Reading mutations in a nanobody against ribonuclease P protein

The target is the ribonuclease P protein component from Acidaminococcus: MPRKNTYTQAHRVKAHEDFQKIHDKGQSVVDGYGVFYFLPSPHDHSQLGTAVGKKLGNAVLRNKIKRRMRETFRQHQYRLKKPVSIVWVARRRLAHAPFAMYETVFLRLAKKAGLL

The starting nanobody, numbered sequentially rather than by an antibody scheme, is: QVQLVESGGGLVQAGGTLKLSCAASGSTSSILDMAWYRQAPGKQRELVASIFLFGYTNYADSVKGRFTISKDNAENTLYLRMNSLKPEDTAVYYCKAQTALGTRSVRYWGQGTQVTVSS

Here is the predicted structure of the unmutated complex.
Amino acid sequence: MPRKNTYTQAHRVKAHEDFQKIHDKGQSVVDGYGVFYFLPSPHDHSQLGTAVGKKLGNAVLRNKIKRRMRETFRQHQYRLKKPVSIVWVARRRLAHAPFAMYETVFLRLAKKAGLL
Amino acid sequence: QVQLVESGGGLVQAGGTLKLSCAASGSTSSILDMAWYRQAPGKQRELVASIFLFGYTNYADSVKGRFTISKDNAENTLYLRMNSLKPEDTAVYYCKAQTALGTRSVRYWGQGTQVTVSS
């Protein structure tokens, strides 16, 4: 039986100041598909903020990309060895990628960041 | 190495407009994002606005709707258009560039440009 994953509103980076703290004081890793900015979580759980720039597409496409990023985080956050707050910035290549690629990108960036 | 030079500051009346520029030179291809910060007398330096590789932008609540960050990638120049300026916007404005080296972030700062908003 696959492990059931849980994602709630508390798992989202929603507050403007939290986004700023991660950007200002966090570390970053990059590959061809995206960038992670990350910082230890102030909570007992990990959080995700999604960043999809206007140059990647219209609002419909950008919201689709964000939904896929959030779903990927929900499915795989249990793999993170400690609570972290992540801002995931989409690069153009991710906008054109199939959903299955989101898992590969998430795990590859997390490994580069030392989070697994 | 990245060098950053700000310009466009000055004295302006409340309600006025200024456009700040930050010219980036050197190893600019390694830049992941750029941002404007400001520091008012007696206060800590604070993030004003940031712009990421493909146009994602983030703004401080105090400037949303009034300030616009943009970047000309061909000229490697970051801009901050500041509308509806208020006396509380008075500060030295700094340009920052952030690059990645593995899991480290390397940050470069400009020397700053003074913005003074009079009532």
């Amino acid at each position: 039986m696959p492990r059931k994953n849980t994602y709630t509103q508390a798992h989202r980076v929603k507050a403007h100041e939290d986004f700023q703290k991660i950007h200002d004081k966090g570390q970053s890793v990059v590959d061809g598909y995206g960038v992670f900015y990350f910082l230890p979580s102030p909570h007992d759980h990990s959080q995700l903020g999604t960043a999809v720039g206007k140059k990647l597409g219209n609002a419909v496409l950008r919201n689709k990309i964000k939904r896929r990023m959030r779903e990927t985080f929900r499915q795989h956050q249990y793999r993170l060895k400690k609570p972290v707050s992540i801002v995931w910035v989409a690069r153009r290549r991710l906008a054109h990628a199939p959903f299955a690629m989101y898992e590969t990108v998430f795990l590859r960036l997390a490994k580069k960041a030392g989070l697994l | 190495q990245v060098q950053l030079v700000e310009s466009g500051g000055g004295l302006v009346q409340a309600g006025g407009t200024l456009k700040l520029s930050c010219a980036a030179s050197g190893s600019t291809s390694s830049i992941l994002d750029m941002a404007w910060y400001r520091q008012a007398p007696g206060k800590q330096r604070e993030l004003v606005a940031s712009i990421f590789l493909f146009g994602y932008t983030n703004y401080a609540d105090s400037v949303k709707g009034r300030f616009t960050i943009s970047k000309d990638n061909a000229e490697n120049t970051l801009y901050l258009r500041m509308n509806s300026l208020k006396p509380e916007d008075t500060a030295v404005y700094y340009c920052k560039a952030q690059t990645a080296l593995g899991t480290r972030s390397v940050r470069y700062w400009g020397q700053g440009t003074q913005v003074t908003v009079s009532s």

All structures and binding changes here are computational predictions, not observations.

Q: With the starting nanobody as the parent sequence, what do L53P and Y56V in CDR2 do?

A: Predicted binding is about the same, so neither is kept. Pro53 gives up leucine's contact with target Arg91. Val56 still meets target Ala51 and Val52, and trades Phe19 for Gly53. The model tolerates these smaller side chains together.

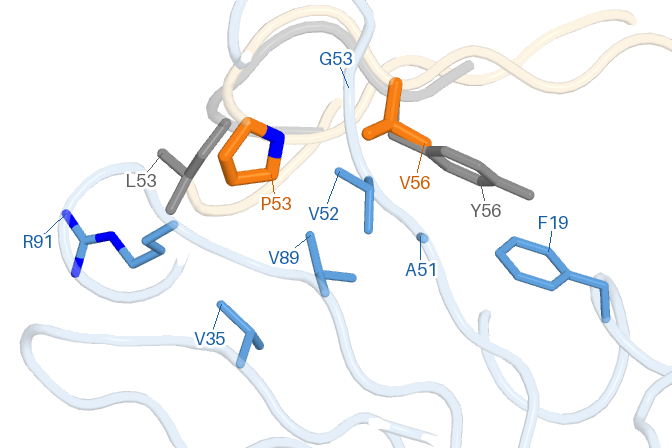
L53P and Y56V near target Phe19, Ala51, Val52 and Arg91, with old side chains gray, new ones orange and target residues blue. These views use one predicted model apiece and draw its polar contacts as dashes; the text goes by what most predictions agree on, which may be fewer bonds.

Q: How does a mutant with Y56F in CDR2 and A100P in CDR3 fare?

A: It is predicted to bind far better and becomes the parent sequence. Phe56 touches target Phe19, Ala51 and Val52, just as tyrosine did. Whereas Ala100 only grazed target Ser28, Pro100 rests against Val30, and binder Phe54 gains a backbone hydrogen bond to target Lys54. Proline may stiffen the loop while adding a nonpolar contact, but this mutant cannot separate the two mutations.

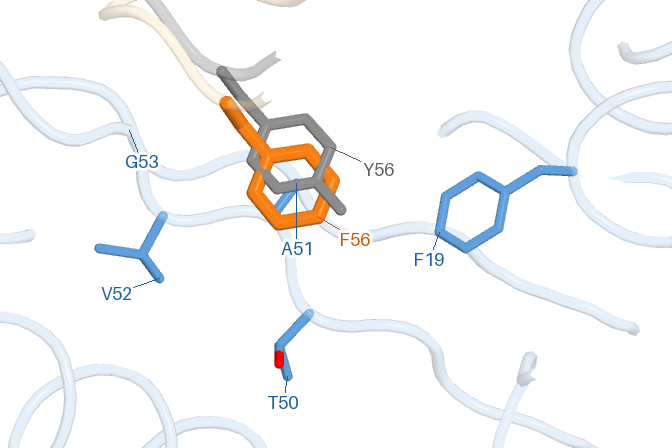
Y56F beside target Phe19, Ala51 and Val52.

Q: What follows from F52V and F54S, both in CDR2?

A: The pair is expected to hurt greatly and is dropped. In the parent sequence, Phe52 lies against target Phe19, His23, Tyr37 and Val89, and Phe54 against Lys55, Leu56, Arg91 and Arg92. The mutant cannot be placed reliably on the target. Shrinking both rings plausibly removes too much contact surface.

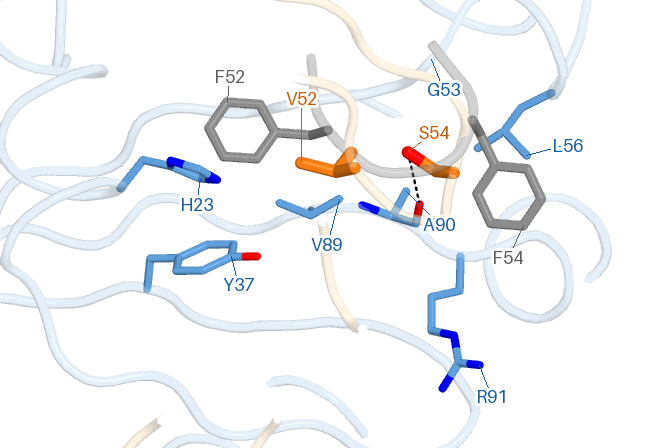
F52V and F54S among target His23, Tyr37, Leu56, Val89 and Arg91.

Q: What happens when CDR3 takes T103K and R107K?

A: Predicted binding is far worse, and the parent sequence stays. Thr103 made a backbone hydrogen bond with target Ser28 and touched Val29, while Arg107 bonded to the backbone of target His23, Asp24 and Gly26. Neither lysine holds a stable contact. Lysine retains arginine's charge but lacks its broad hydrogen-bonding tip, which may explain part of the loss.

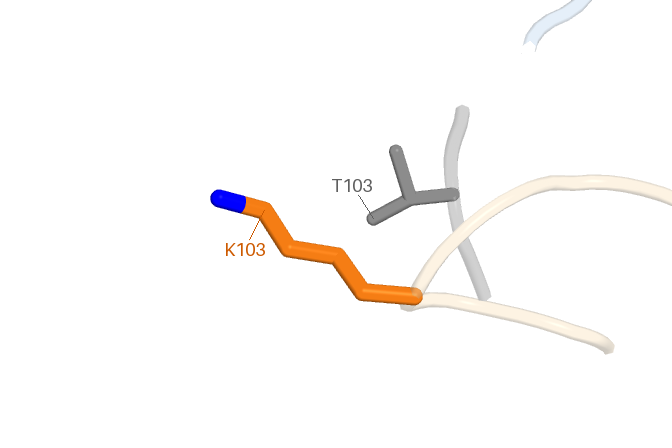
T103K, with the old binder laid onto the new pose and no target residues drawn.

Q: What does F54E do on its own in CDR2?

A: It is expected to help a great deal and is carried forward. Glu54 preserves the backbone hydrogen bonds with target Lys54 and Lys55 and still touches Leu56 and Arg91. It loses the ring's packing against Lys55 and Arg92 but bonds to the Arg92 backbone. A long, flexible polar side chain seems to suit this basic patch better than a ring, though no salt bridge appears.

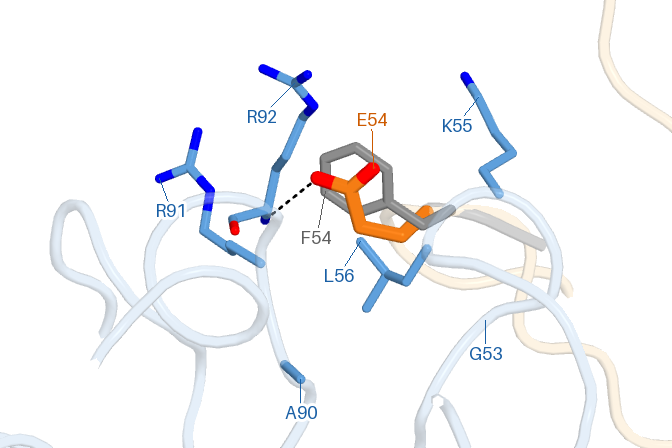
F54E near target Lys55, Leu56, Arg91 and Arg92.

Q: How do F52W and N58D in CDR2 compare with this parent sequence?

A: They are expected to make little difference and are not kept. Trp52 adds contacts with target Phe19 and Val87. Asp58 retains asparagine's contact with Phe19 and hydrogen-bonds to target His16. However, binder Lys96 loses its salt bridge to target Asp24, so gains and losses may cancel.

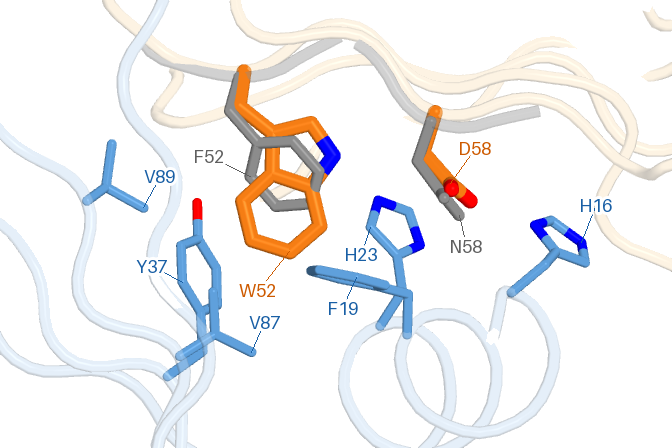
F52W and N58D with target His16, Phe19, His23, Tyr37 and Val87.

Q: What comes of N58H in CDR2 with Q98G in CDR3?

A: This mutant is predicted to bind better, and both mutations join the parent sequence. Asn58 touched only target Phe19, whereas His58 also lies against His16 and hydrogen-bonds to it. Gln98 merely brushed target His23 and Tyr37, and glycine makes no lasting contact, but binder Leu32 gains a backbone hydrogen bond to that tyrosine. Histidine's ring may suit its aromatic neighbours. Yet Asp58 had the same partners without a net gain, so the credit remains shared.

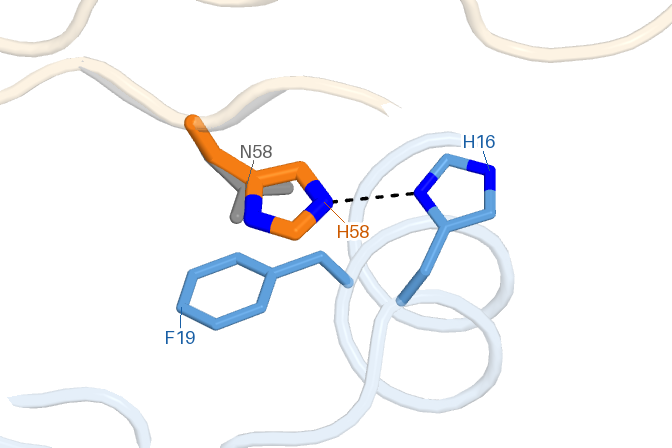
N58H next to target His16 and Phe19.

Q: What is the effect of S50R and G55S in CDR2?

A: The model expects them to hurt badly, and both are discarded. Ser50 sat against target His23 and hydrogen-bonded to it, while Gly55 skimmed target Gly53, Lys54 and Lys55. No trustworthy complex emerges for the mutant. Arginine may be too large here, or the loop may need glycine's backbone freedom.

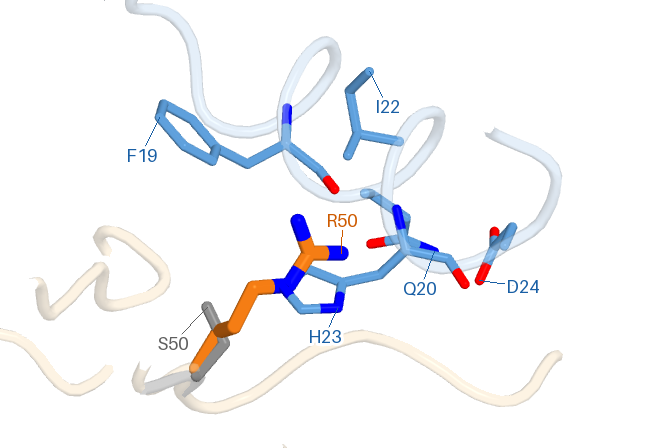
S50R laid onto the earlier design's pose, near target Phe19, Gln20, His23 and Asp24.

Q: How does L53F in CDR2 fare alongside S105R in CDR3?

A: Predicted binding hardly moves, so the parent sequence stands. Phe53 keeps leucine's contact with target Arg91 and adds Val35. Arg105 reaches target Gln27, Ser28 and Tyr37 and bonds to Ser28, which serine only grazed. Meanwhile binder Leu32 loses its contact with Val35 and its bond to target Tyr37, so the larger side chains may just redistribute contacts.

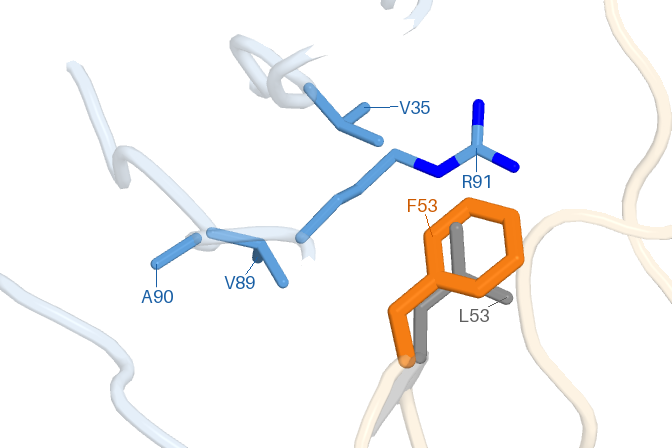
L53F near target Val35, Val89 and Arg91.

Q: What if F56Y alone restores the original CDR2 tyrosine?

A: It is expected neither to help nor to hurt, and Phe56 stays. Both rings contact target Phe19, Ala51 and Val52, so the hydroxyl seems unimportant. This suggests that A100P drove the earlier gain with Y56F, although the surrounding sequence has since changed.

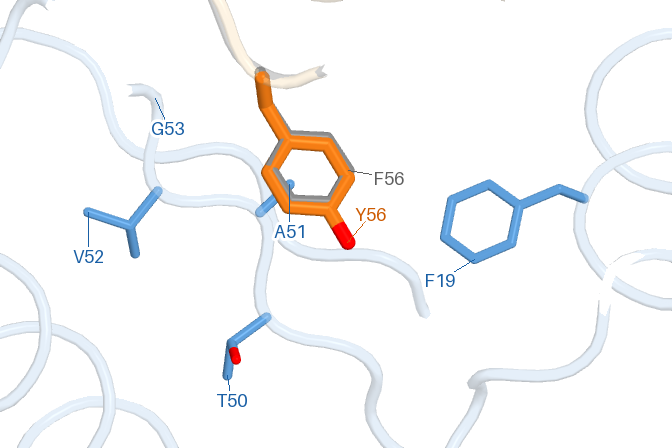
F56Y beside target Phe19, Ala51 and Val52.

Q: What do H58Q in CDR2 and R107Y in CDR3 bring?

A: The mutant is predicted to bind worse and is set aside. Gln58 still touches target Phe19 but lets go of His16. Tyr107 bonds to the target His23 backbone but loses arginine's bonds to Asp24 and Gly26 and its contact with Lys25. Either loss could be responsible.

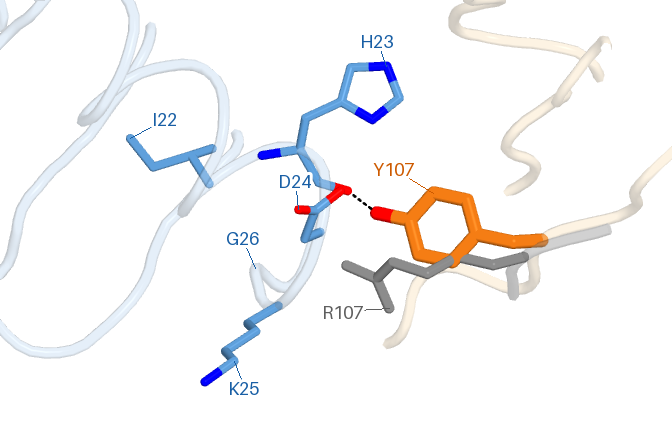
R107Y near target His23, Asp24, Lys25 and Gly26.

Q: How about F56N in CDR2 together with R107F in CDR3?

A: These are expected to hurt severely and are not adopted. Asn56 keeps target Ala51 and bonds to the Gly53 backbone, but leaves Phe19 and Val52. Phe107 has no side-chain donor to replace arginine's hydrogen bonds, and only brushes target His23, Asp24 and Gly26. The pair puts a polar group on a nonpolar patch and a nonpolar ring beside polar backbone, and both mismatches may contribute.

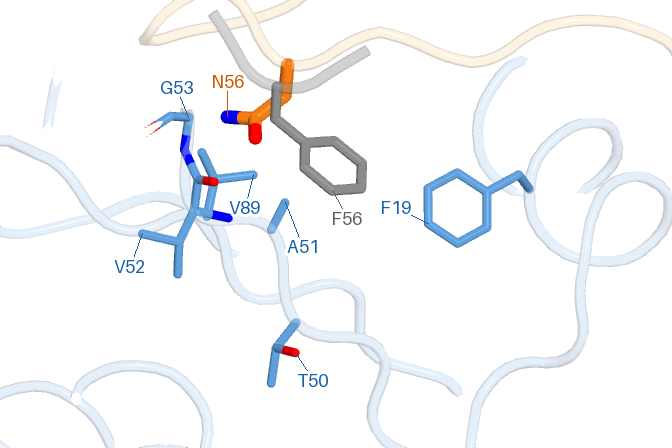
F56N with target Phe19, Ala51, Val52 and Gly53.

Q: What results from E54Q and F56Y in CDR2?

A: Predicted binding stays about level, and the parent sequence is retained. Gln54 keeps the backbone bonds with target Lys54 and Lys55 and the Leu56 contact, and hydrogen-bonds to Arg92, though it leaves Arg91. Tyr56 matches phenylalanine's contacts. Since F56Y alone was neutral, position 54 apparently does not require a negative charge.

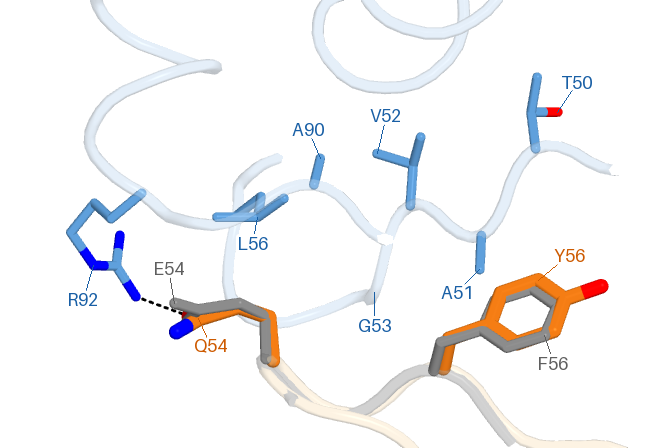
E54Q and F56Y near target Ala51, Val52, Leu56 and Arg92.

Q: How does the binder respond to S50E and G55A in CDR2?

A: It is predicted to bind far worse, so neither is kept. Ser50's hydrogen bond to target His23 and Gly55's light contact with the target's Gly53 to Lys55 stretch give way to a complex too uncertain to interpret. Both glutamate and arginine at 50 have fared poorly, hinting at crowding rather than charge, but each came with the loss of Gly55.

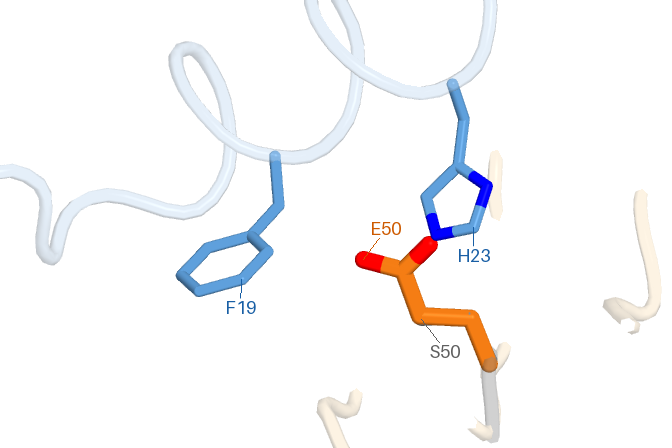
S50E laid onto the earlier design's pose, beside target Phe19 and His23.

Q: What happens with H58L in CDR2 and R107Q in CDR3?

A: They are expected to hurt, and the parent sequence remains. Leu58 touches target Phe19, but its side chain cannot hydrogen-bond and the His16 contact disappears. The shorter Gln107 just grazes target His23, without arginine's bonds to the target backbone. Binder Leu47 also loses its hold on His16. How the cost divides is unclear.

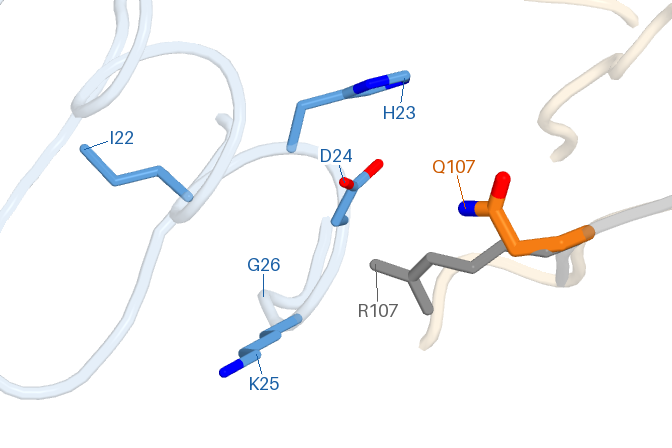
R107Q near target His23, Asp24, Lys25 and Gly26.

Q: What do F52M in CDR2 and G102F in CDR3 do?

A: No real change in binding is predicted, and neither is carried forward. Met52 loses target Phe19 but still covers His23, Tyr37 and Val89, suggesting that a sizeable nonpolar chain can stand in for the ring. Gly102 lay loosely by target Ser28 and Val29, and Phe102 finds no consistent partner.

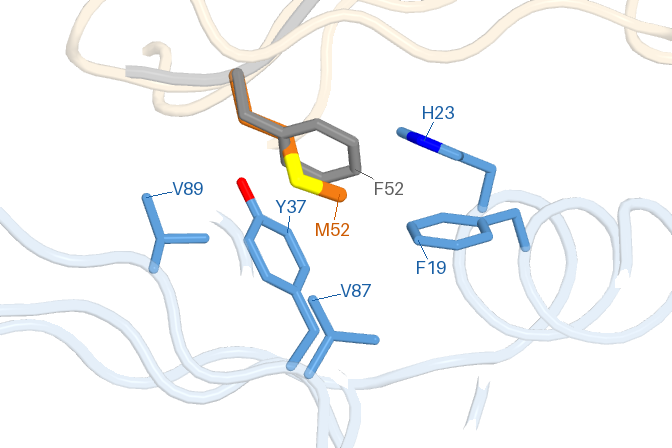
F52M among target Phe19, His23, Tyr37 and Val89.

Q: How does E54Y in CDR2 fare when paired with R107Q in CDR3?

A: Predicted binding becomes much worse, and the mutant is dropped. Tyr54 keeps the backbone bonds with target Lys54 and Lys55 and spreads over Gly53, Lys55, Leu56, Arg91 and Arg92, but loses glutamate's bond to the Arg92 backbone. Gln107 retains none of arginine's contacts. The result fits a preference against rings at 54, though R107Q may account for much of it.

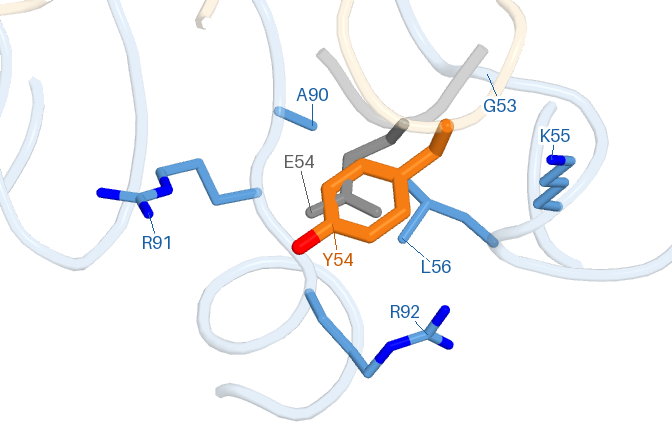
E54Y with target Gly53, Lys55, Leu56, Arg91 and Arg92.

Q: What is the outcome of F56W in CDR2 with T103Y in CDR3?

A: The pair is expected to hurt and is not kept. Trp56 retains phenylalanine's partners and adds target Gly53, while binder Phe52 loses target Phe19. Tyr103 keeps the backbone bond with target Ser28 but loses threonine's hydrogen bond to Gln27 and its contacts with Val29 and Ala113. Either ring may be too bulky for its site.

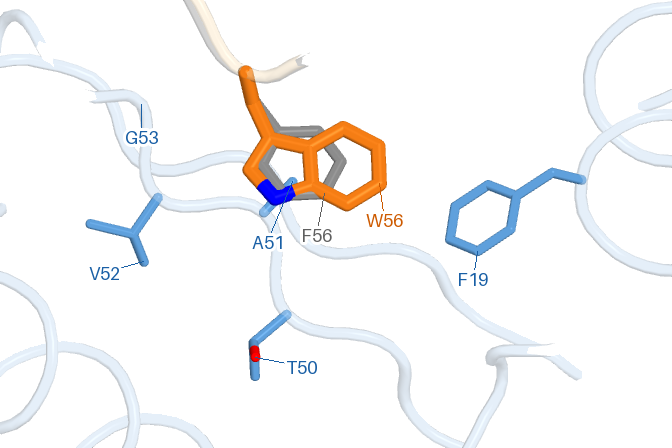
F56W beside target Phe19, Ala51, Val52 and Gly53.

The best design carries F54E, Y56F, N58H, Q98G and A100P. It has a confidently modelled interface and is predicted to bind far better than the starting nanobody. Its sequence is: QVQLVESGGGLVQAGGTLKLSCAASGSTSSILDMAWYRQAPGKQRELVASIFLEGFTHYADSVKGRFTISKDNAENTLYLRMNSLKPEDTAVYYCKAGTPLGTRSVRYWGQGTQVTVSS

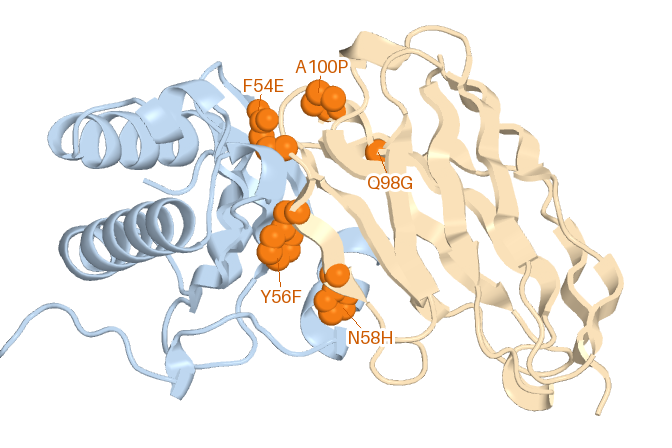
The whole final complex, with the target pale blue, the binder pale orange and the side chains that differ from the start as orange spheres.

For this target, the predictions favor a binder whose CDR2 covers both a nonpolar surface and the basic patch beside it. Binder position 52 suits phenylalanine, tryptophan or methionine against target His23, Tyr37 and Val89. Position 56 suits phenylalanine or tyrosine against target Phe19, Ala51 and Val52, with valine tolerated in one pairing. At 54, glutamate or glutamine is favored near target Arg92. His58, adopted together with Gly98, engages target His16.

In CDR3, the predictions favor Pro100 against target Val30, a compact Thr103 along target Gln27 to Val29, and Arg107 bonding to the backbone of target His23, Asp24 and Gly26. They argue against replacing Arg107 or Thr103, enlarging Ser50 and Gly55 together, shrinking both 52 and 54, or placing a ring at 54. Except for phenylalanine at 54, these warnings rest on paired mutations, so the individual costs are uncertain. Extra contacts alone do not reliably improve predicted binding.